Client: How does a small helical binder grip a site where greasy strand side chains lie among charged helices and polar loops? My target is a GGDEF domain-containing protein from Paraburkholderia.

The target sequence: MRFSASPAQCIHQRAGDSLRRTGLLYLDIDGFERVNDALGHSAGDALLCELGESLSAATRQQDILARVGGDELVLLATDCGDDEQLRQLAGRMIARVREVGDKRYAGRFQIGVSIGIATYPDRTDTVEQLLDVADAAMYEAKKGGRSTYCFGASPGHGSSNVVRMTR

My starting minibinder, 63 residues long: GKTRKEYLKEIILLLLKNLAKAVREGDEKTPKELQIEKKETLKALYFNPELDAEKVLKELKRR

Consultant: It has to cover nonpolar surface without stranding polar groups away from water. Every structure and outcome discussed here is a computed prediction, not a measurement.

Client: What is the expected effect of changing binder isoleucine 12 to arginine and leucine 15 to alanine?

Consultant: They are expected to diminish binding. Neither this mutant nor the start has a reliable placement on the target, so contacts cannot say why, though helix 1 loses two large nonpolar side chains. The start remains the baseline, our best design so far.

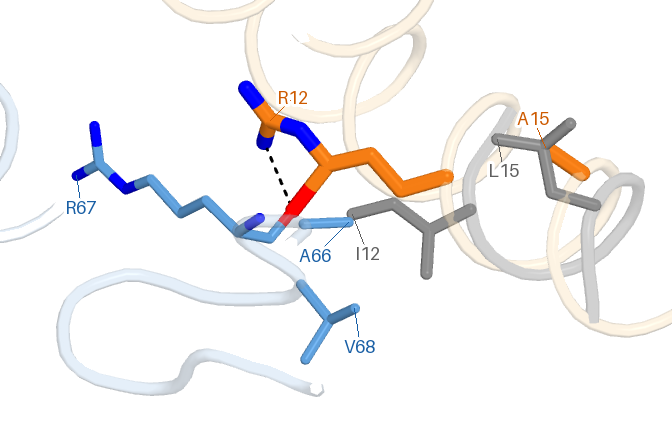
Isoleucine 12 to arginine and leucine 15 to alanine near target Ala66, Arg67 and Val68, with the old binder laid onto the new pose, old side chains gray, new ones orange and target residues blue. Here and below, any dashes link polar atoms that lie close in one sampled model; the text counts only contacts that most of the models share.

Client: Would lysine 17 to tyrosine with alanine 20 to glutamine give me a better binder?

Consultant: No, an equivalent one is predicted. The binding geometry is uncertain with or without these helix 1 substitutions, and neither is kept.

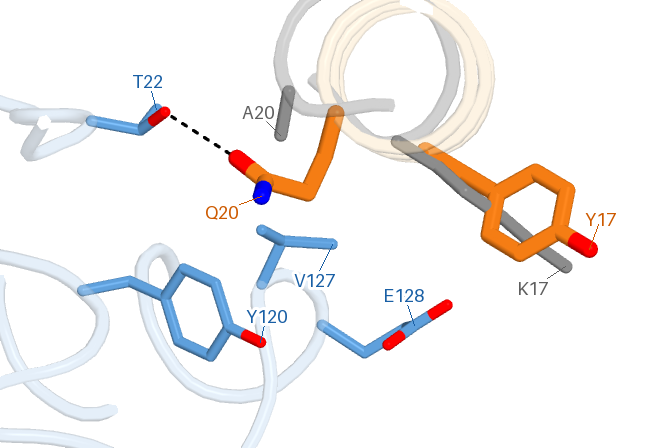
Lysine 17 to tyrosine and alanine 20 to glutamine, with target Thr22, Tyr120, Val127 and Glu128.

Client: Does lysine 38 to tyrosine with leucine 42 to valine undermine the baseline?

Consultant: No, predicted binding improves greatly, and this mutant becomes the baseline. The binder now has a definite placement. On helix 2, Val42 rests against target Ile64 and Ala66, while Tyr38 only grazes that isoleucine. This comparison alone cannot divide the credit.

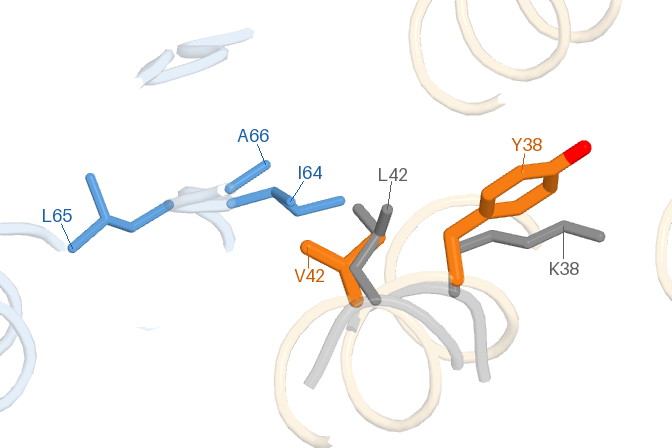
Lysine 38 to tyrosine and leucine 42 to valine, with target Ile64, Leu65 and Ala66.

Client: Is returning valine 42 to leucine likely to hurt the interaction?

Consultant: Yes, it is predicted to hurt, so Val42 stays. Leucine keeps target Ala66 but loses Ile64, and binder Ile12, Val23 and Gln35 each lose a contact. The shorter valine probably lets the helix sit properly against the strand. The mutant still has a defined placement, which suggests Tyr38 also contributes.

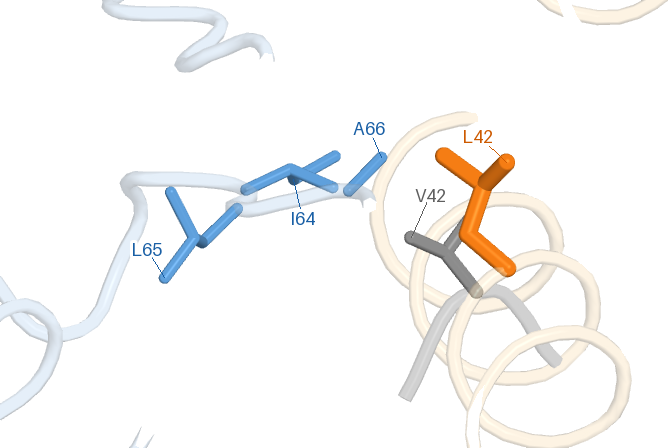
Valine 42 to leucine, with target Ile64, Leu65 and Ala66.

Client: What should I expect from isoleucine 12 to leucine with lysine 39 to arginine?

Consultant: Expect weaker binding, so both are dropped. Leu12 reaches target Val68 and Val74 as well as Ala66. Arg39 keeps lysine's hydrogen bond to the target's Gln61 backbone, but loses the bond to Asp63 and the contact with Ile64. Those losses may outweigh the gains, though either substitution could be responsible.

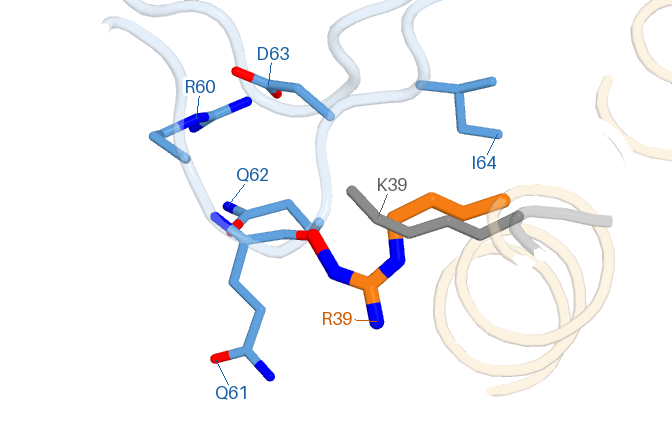
Lysine 39 to arginine, with the target stretch from Arg60 to Ile64.

Client: Would ordering glutamine 35 to histidine get me a better binder?

Consultant: No, a worse one is predicted, and Gln35 stays. From helix 2 it hydrogen-bonds to target Thr78 and the Gln62 backbone. Histidine keeps the backbone bond and leans on target Gln62 and Ile64, but gives up the Thr78 bond. A flexible amide apparently bridges loop and strand better than a ring.

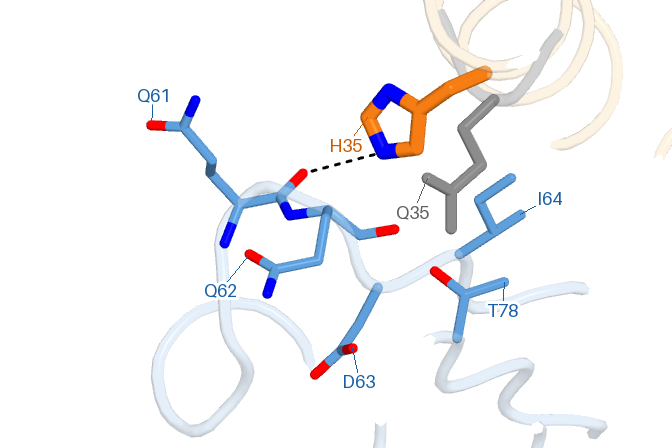
Glutamine 35 to histidine, with target Gln62, Ile64 and Thr78.

Client: Does leucine 19 to tyrosine undermine what the baseline does well?

Consultant: No, it is predicted to build on it, and Tyr19 is carried forward. Leucine on helix 1 only brushes target Leu76 and Thr78, whereas tyrosine lies against Thr78. Its longer reach seems to be worth more than the contacts lost by binder Lys9 and Val23.

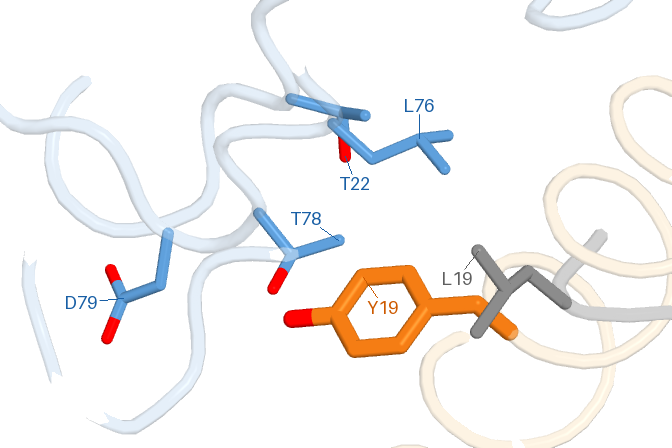
Leucine 19 to tyrosine, with target Thr22, Leu76, Thr78 and Asp79.

Client: Is phenylalanine 47 to lysine likely to hurt?

Consultant: Yes, the predicted harm is large, so Phe47 stays. Its ring on helix 2 covers Cys49, Gly52 and Glu53 of a target helix. Lysine finds no lasting contact, the binder shifts, and neighbouring Tyr46 loses its packing against target Leu48 and Leu65. The flat surface at a glycine plausibly suits a ring better than a flexible, charged chain.

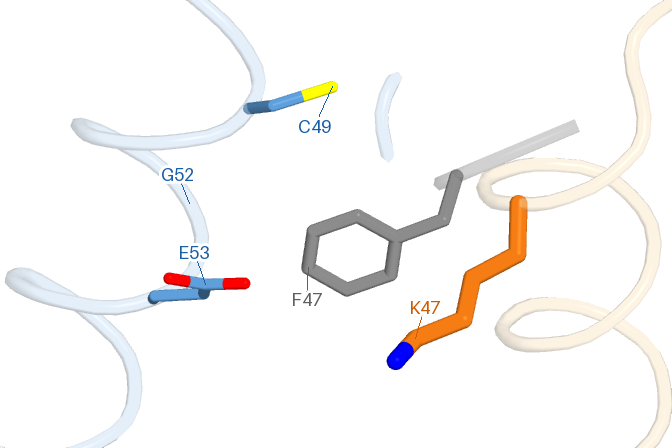
Phenylalanine 47 to lysine, with target Cys49, Gly52 and Glu53.

Client: What is the expected effect of lysine 17 to arginine?

Consultant: Essentially none is expected, and Lys17 stays. Both side chains reach from helix 1 to target Glu128, and arginine adds a salt bridge. Such pairs often gain little at a surface, where water competes for the charges.

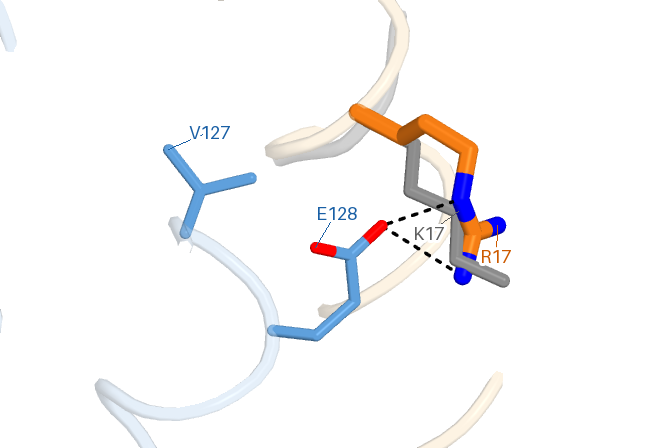
Lysine 17 to arginine, with target Val127 and Glu128.

Client: Would leucine 16 to glutamate give me a better binder?

Consultant: No, a far worse one is predicted, so Leu16 stays. On helix 1 it nestles against target Leu76 and Val127, and with glutamate the binder cannot be placed reliably. Burying a charge on that nonpolar patch is probably too costly.

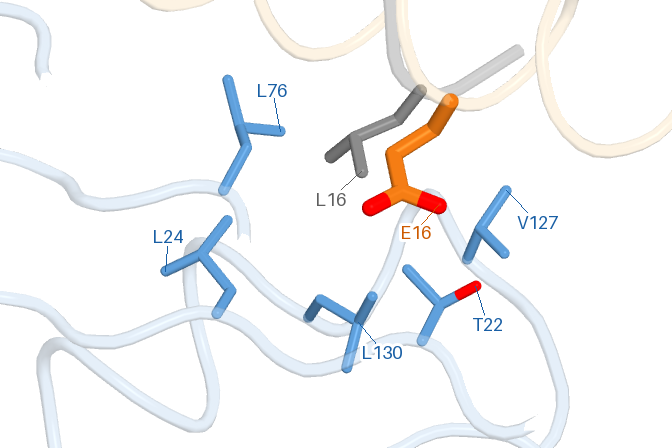
Leucine 16 to glutamate, with the mutant laid onto the earlier pose near target Leu24, Leu76, Val127 and Leu130.

Client: Does valine 23 to tryptophan with tyrosine 46 to glutamine undermine the baseline?

Consultant: Yes, severely in the predictions, and neither is kept. Tyr46 hydrogen-bonds to the backbone of target Leu48 and Gly52 and fits against those two, Leu65, Ala66, Arg67 and Leu73. Glutamine retains only Ala66 and Arg67. On helix 1, Trp23 rests on target Arg20, which valine scarcely reaches. Losing the tyrosine is the likelier cause, although it is not changed alone.

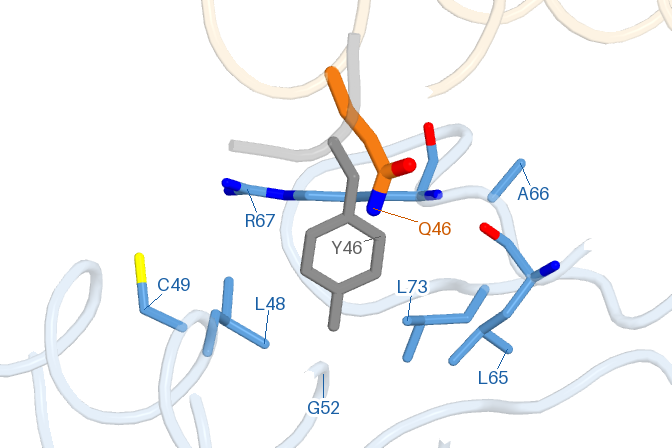
Tyrosine 46 to glutamine, with target Leu48, Gly52, Leu65, Ala66, Arg67 and Leu73.

Client: Is arginine 62 to lysine likely to hurt the interaction?

Consultant: No, the modelled interaction stays about the same, and the baseline stands. This helix 3 position has no persistent contact with the target either way, and its charge is preserved.

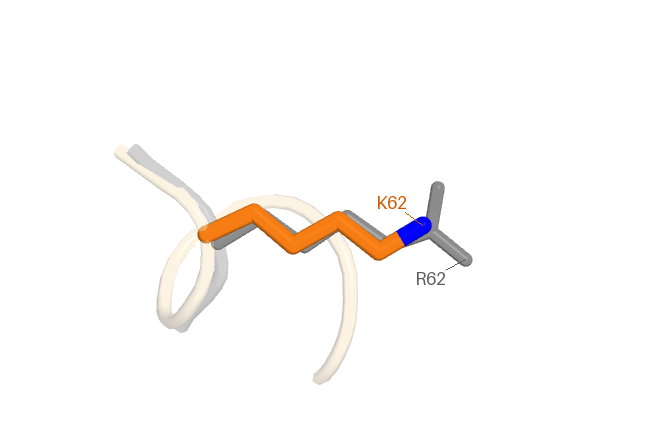
Arginine 62 to lysine, with no target residue close enough to draw.

Client: How is lysine 39 to leucine expected to affect binding?

Consultant: It is expected to diminish it sharply, so Lys39 stays. Leucine touches target Ile64 and Ala66 but cannot hydrogen-bond to the backbone of Gln61 and Asp63. The binder shifts, gaining some helix 1 contacts while its Tyr46 loses hold of target Leu48. Lysine's amino group seems to pin helix 2 to the loop.

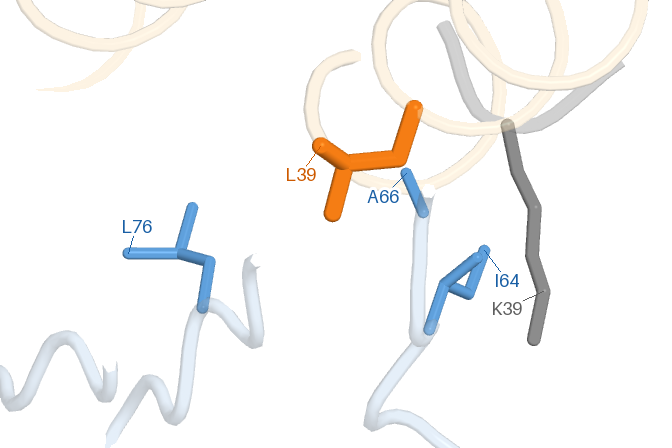
Lysine 39 to leucine, with the old binder laid onto the new pose near target Ile64, Ala66 and Leu76.

Client: Would ordering leucine 8 to isoleucine give me a better binder?

Consultant: Yes, a better one is predicted, and Ile8 joins the baseline. Both isomers on helix 1 meet target Val68, so that contact does not explain it. A subtle resettling may help: binder Lys5 gains target Val68 as binder Ile12 loses it, and binder Leu16 gains target Leu130.

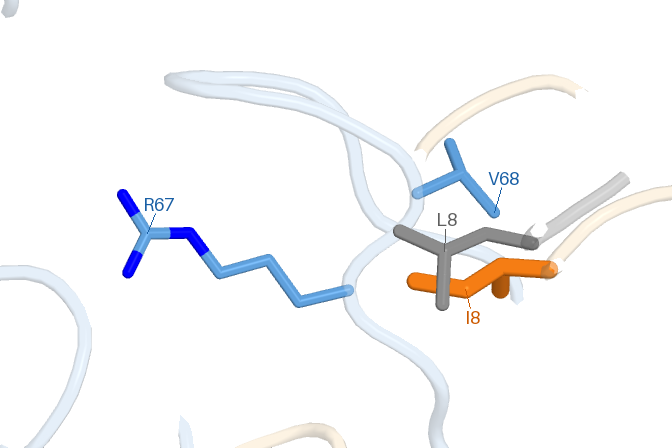
Leucine 8 to isoleucine, with target Arg67 and Val68.

Client: Does returning tyrosine 19 to leucine undermine this baseline?

Consultant: Yes, predicted binding falls, so Tyr19 stays. Leucine hardly reaches target Thr78, and binder Ile12 loses target Leu76. This supports the idea that position 19 benefits from the longer side chain.

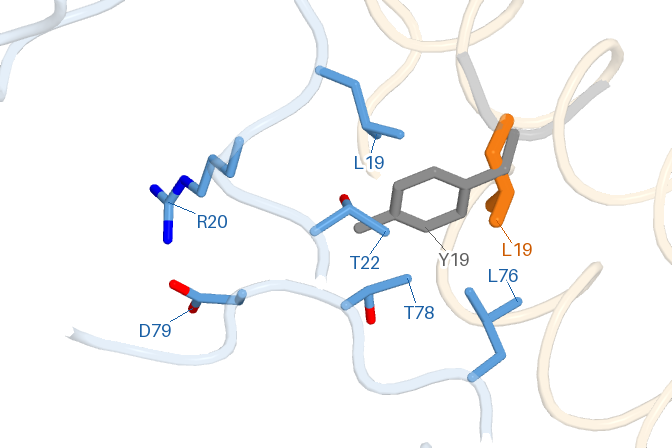
Tyrosine 19 to leucine, with target Thr22, Leu76 and Thr78.

Client: Is leucine 57 to proline likely to hurt?

Consultant: Yes, it is predicted to hurt badly, and Leu57 stays. The leucine has no lasting target contact, yet the mutant loses any reliable placement. Proline lacks the backbone hydrogen that a helix needs, so it probably disrupts helix 3 and the fold supporting the interface.

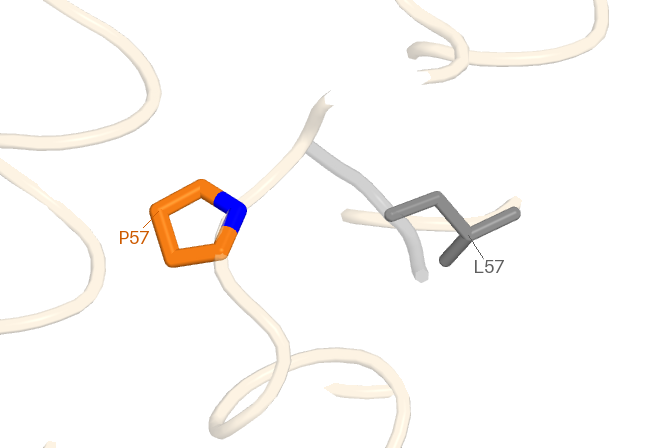
Leucine 57 to proline, with the mutant laid onto the earlier pose and no target residue close enough to draw.

Client: What is the expected effect of lysine 5 to valine with lysine 9 to methionine?

Consultant: Much weaker binding is expected, so both helix 1 lysines stay. Val5 keeps target Val68 but loses the salt bridge to Glu72. Met9 keeps target Leu131 and trades Tyr26 for Val68. This edge of the site may prefer positive side chains, but the two effects cannot be separated.

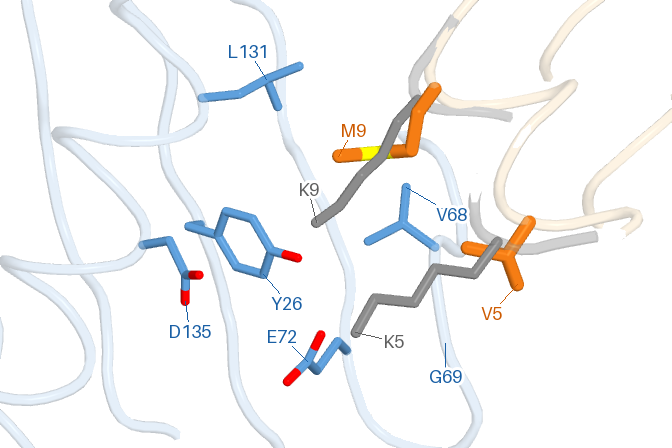
Lysine 5 to valine and lysine 9 to methionine, with target Tyr26, Val68, Glu72, Leu131 and Asp135.

Client: Would leucine 15 to phenylalanine give me a better binder?

Consultant: Yes, a better one is predicted, and it becomes the baseline. Leucine on helix 1 contacts only target Leu76, while phenylalanine spans Ile64, Leu76 and Thr78. The broader ring probably fills the space over these strands more completely.

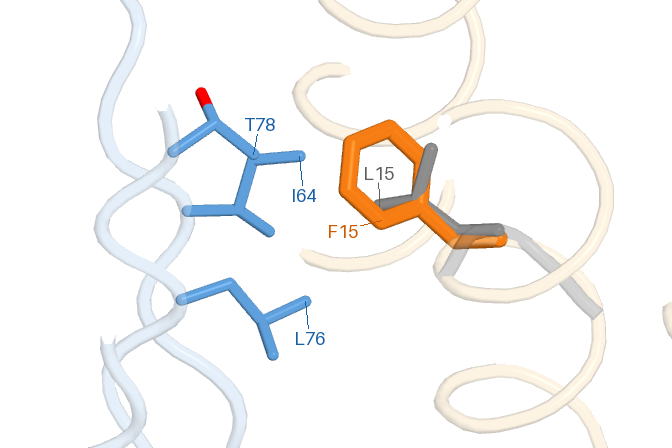
Leucine 15 to phenylalanine, with target Ile64, Leu76 and Thr78.

Client: Which design is best overall?

Consultant: That mutant, which differs from the start by Ile8, Phe15, Tyr19, Tyr38 and Val42. It is predicted to bind far better than the start, and its interface is modelled with confidence.

Its sequence: GKTRKEYIKEIILLFLKNYAKAVREGDEKTPKELQIEYKETVKALYFNPELDAEKVLKELKRR

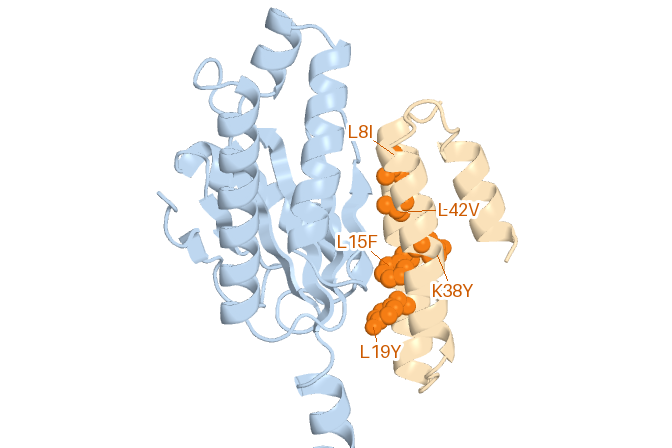
The whole final complex, with the target pale blue, the binder pale orange and side chains that differ from the start as orange spheres.

Client: So what does this target want from a binder?

Consultant: The predictions favor a nonpolar centre with polar anchors around it. On helix 1, that means aliphatic Ile8, Ile12 and Leu16 over the target surface running from Val68 across Leu76 to Val127, with aromatic Phe15 and Tyr19 reaching target Thr78. At the edge, binder Lys5 pairs with target Glu72, and binder Lys9 hydrogen-bonds to target Tyr26.

On helix 2, they favor compact Val42 against the strand, and the rings of Tyr46 and Phe47 around target Gly52. Binder Gln35 supplies a hydrogen bond to target Thr78, and binder Lys39 bonds to the loop backbone.

They disfavor glutamate at binder position 16, lysine at 47, histidine at 35, leucine at 19, 39 or 42, and proline at 57 in the supporting helix. Replacing Tyr46 or removing both Lys5 and Lys9 also looks costly, on the evidence of paired substitutions. Exchanging lysine and arginine at 17 or 62 is predicted to gain nothing.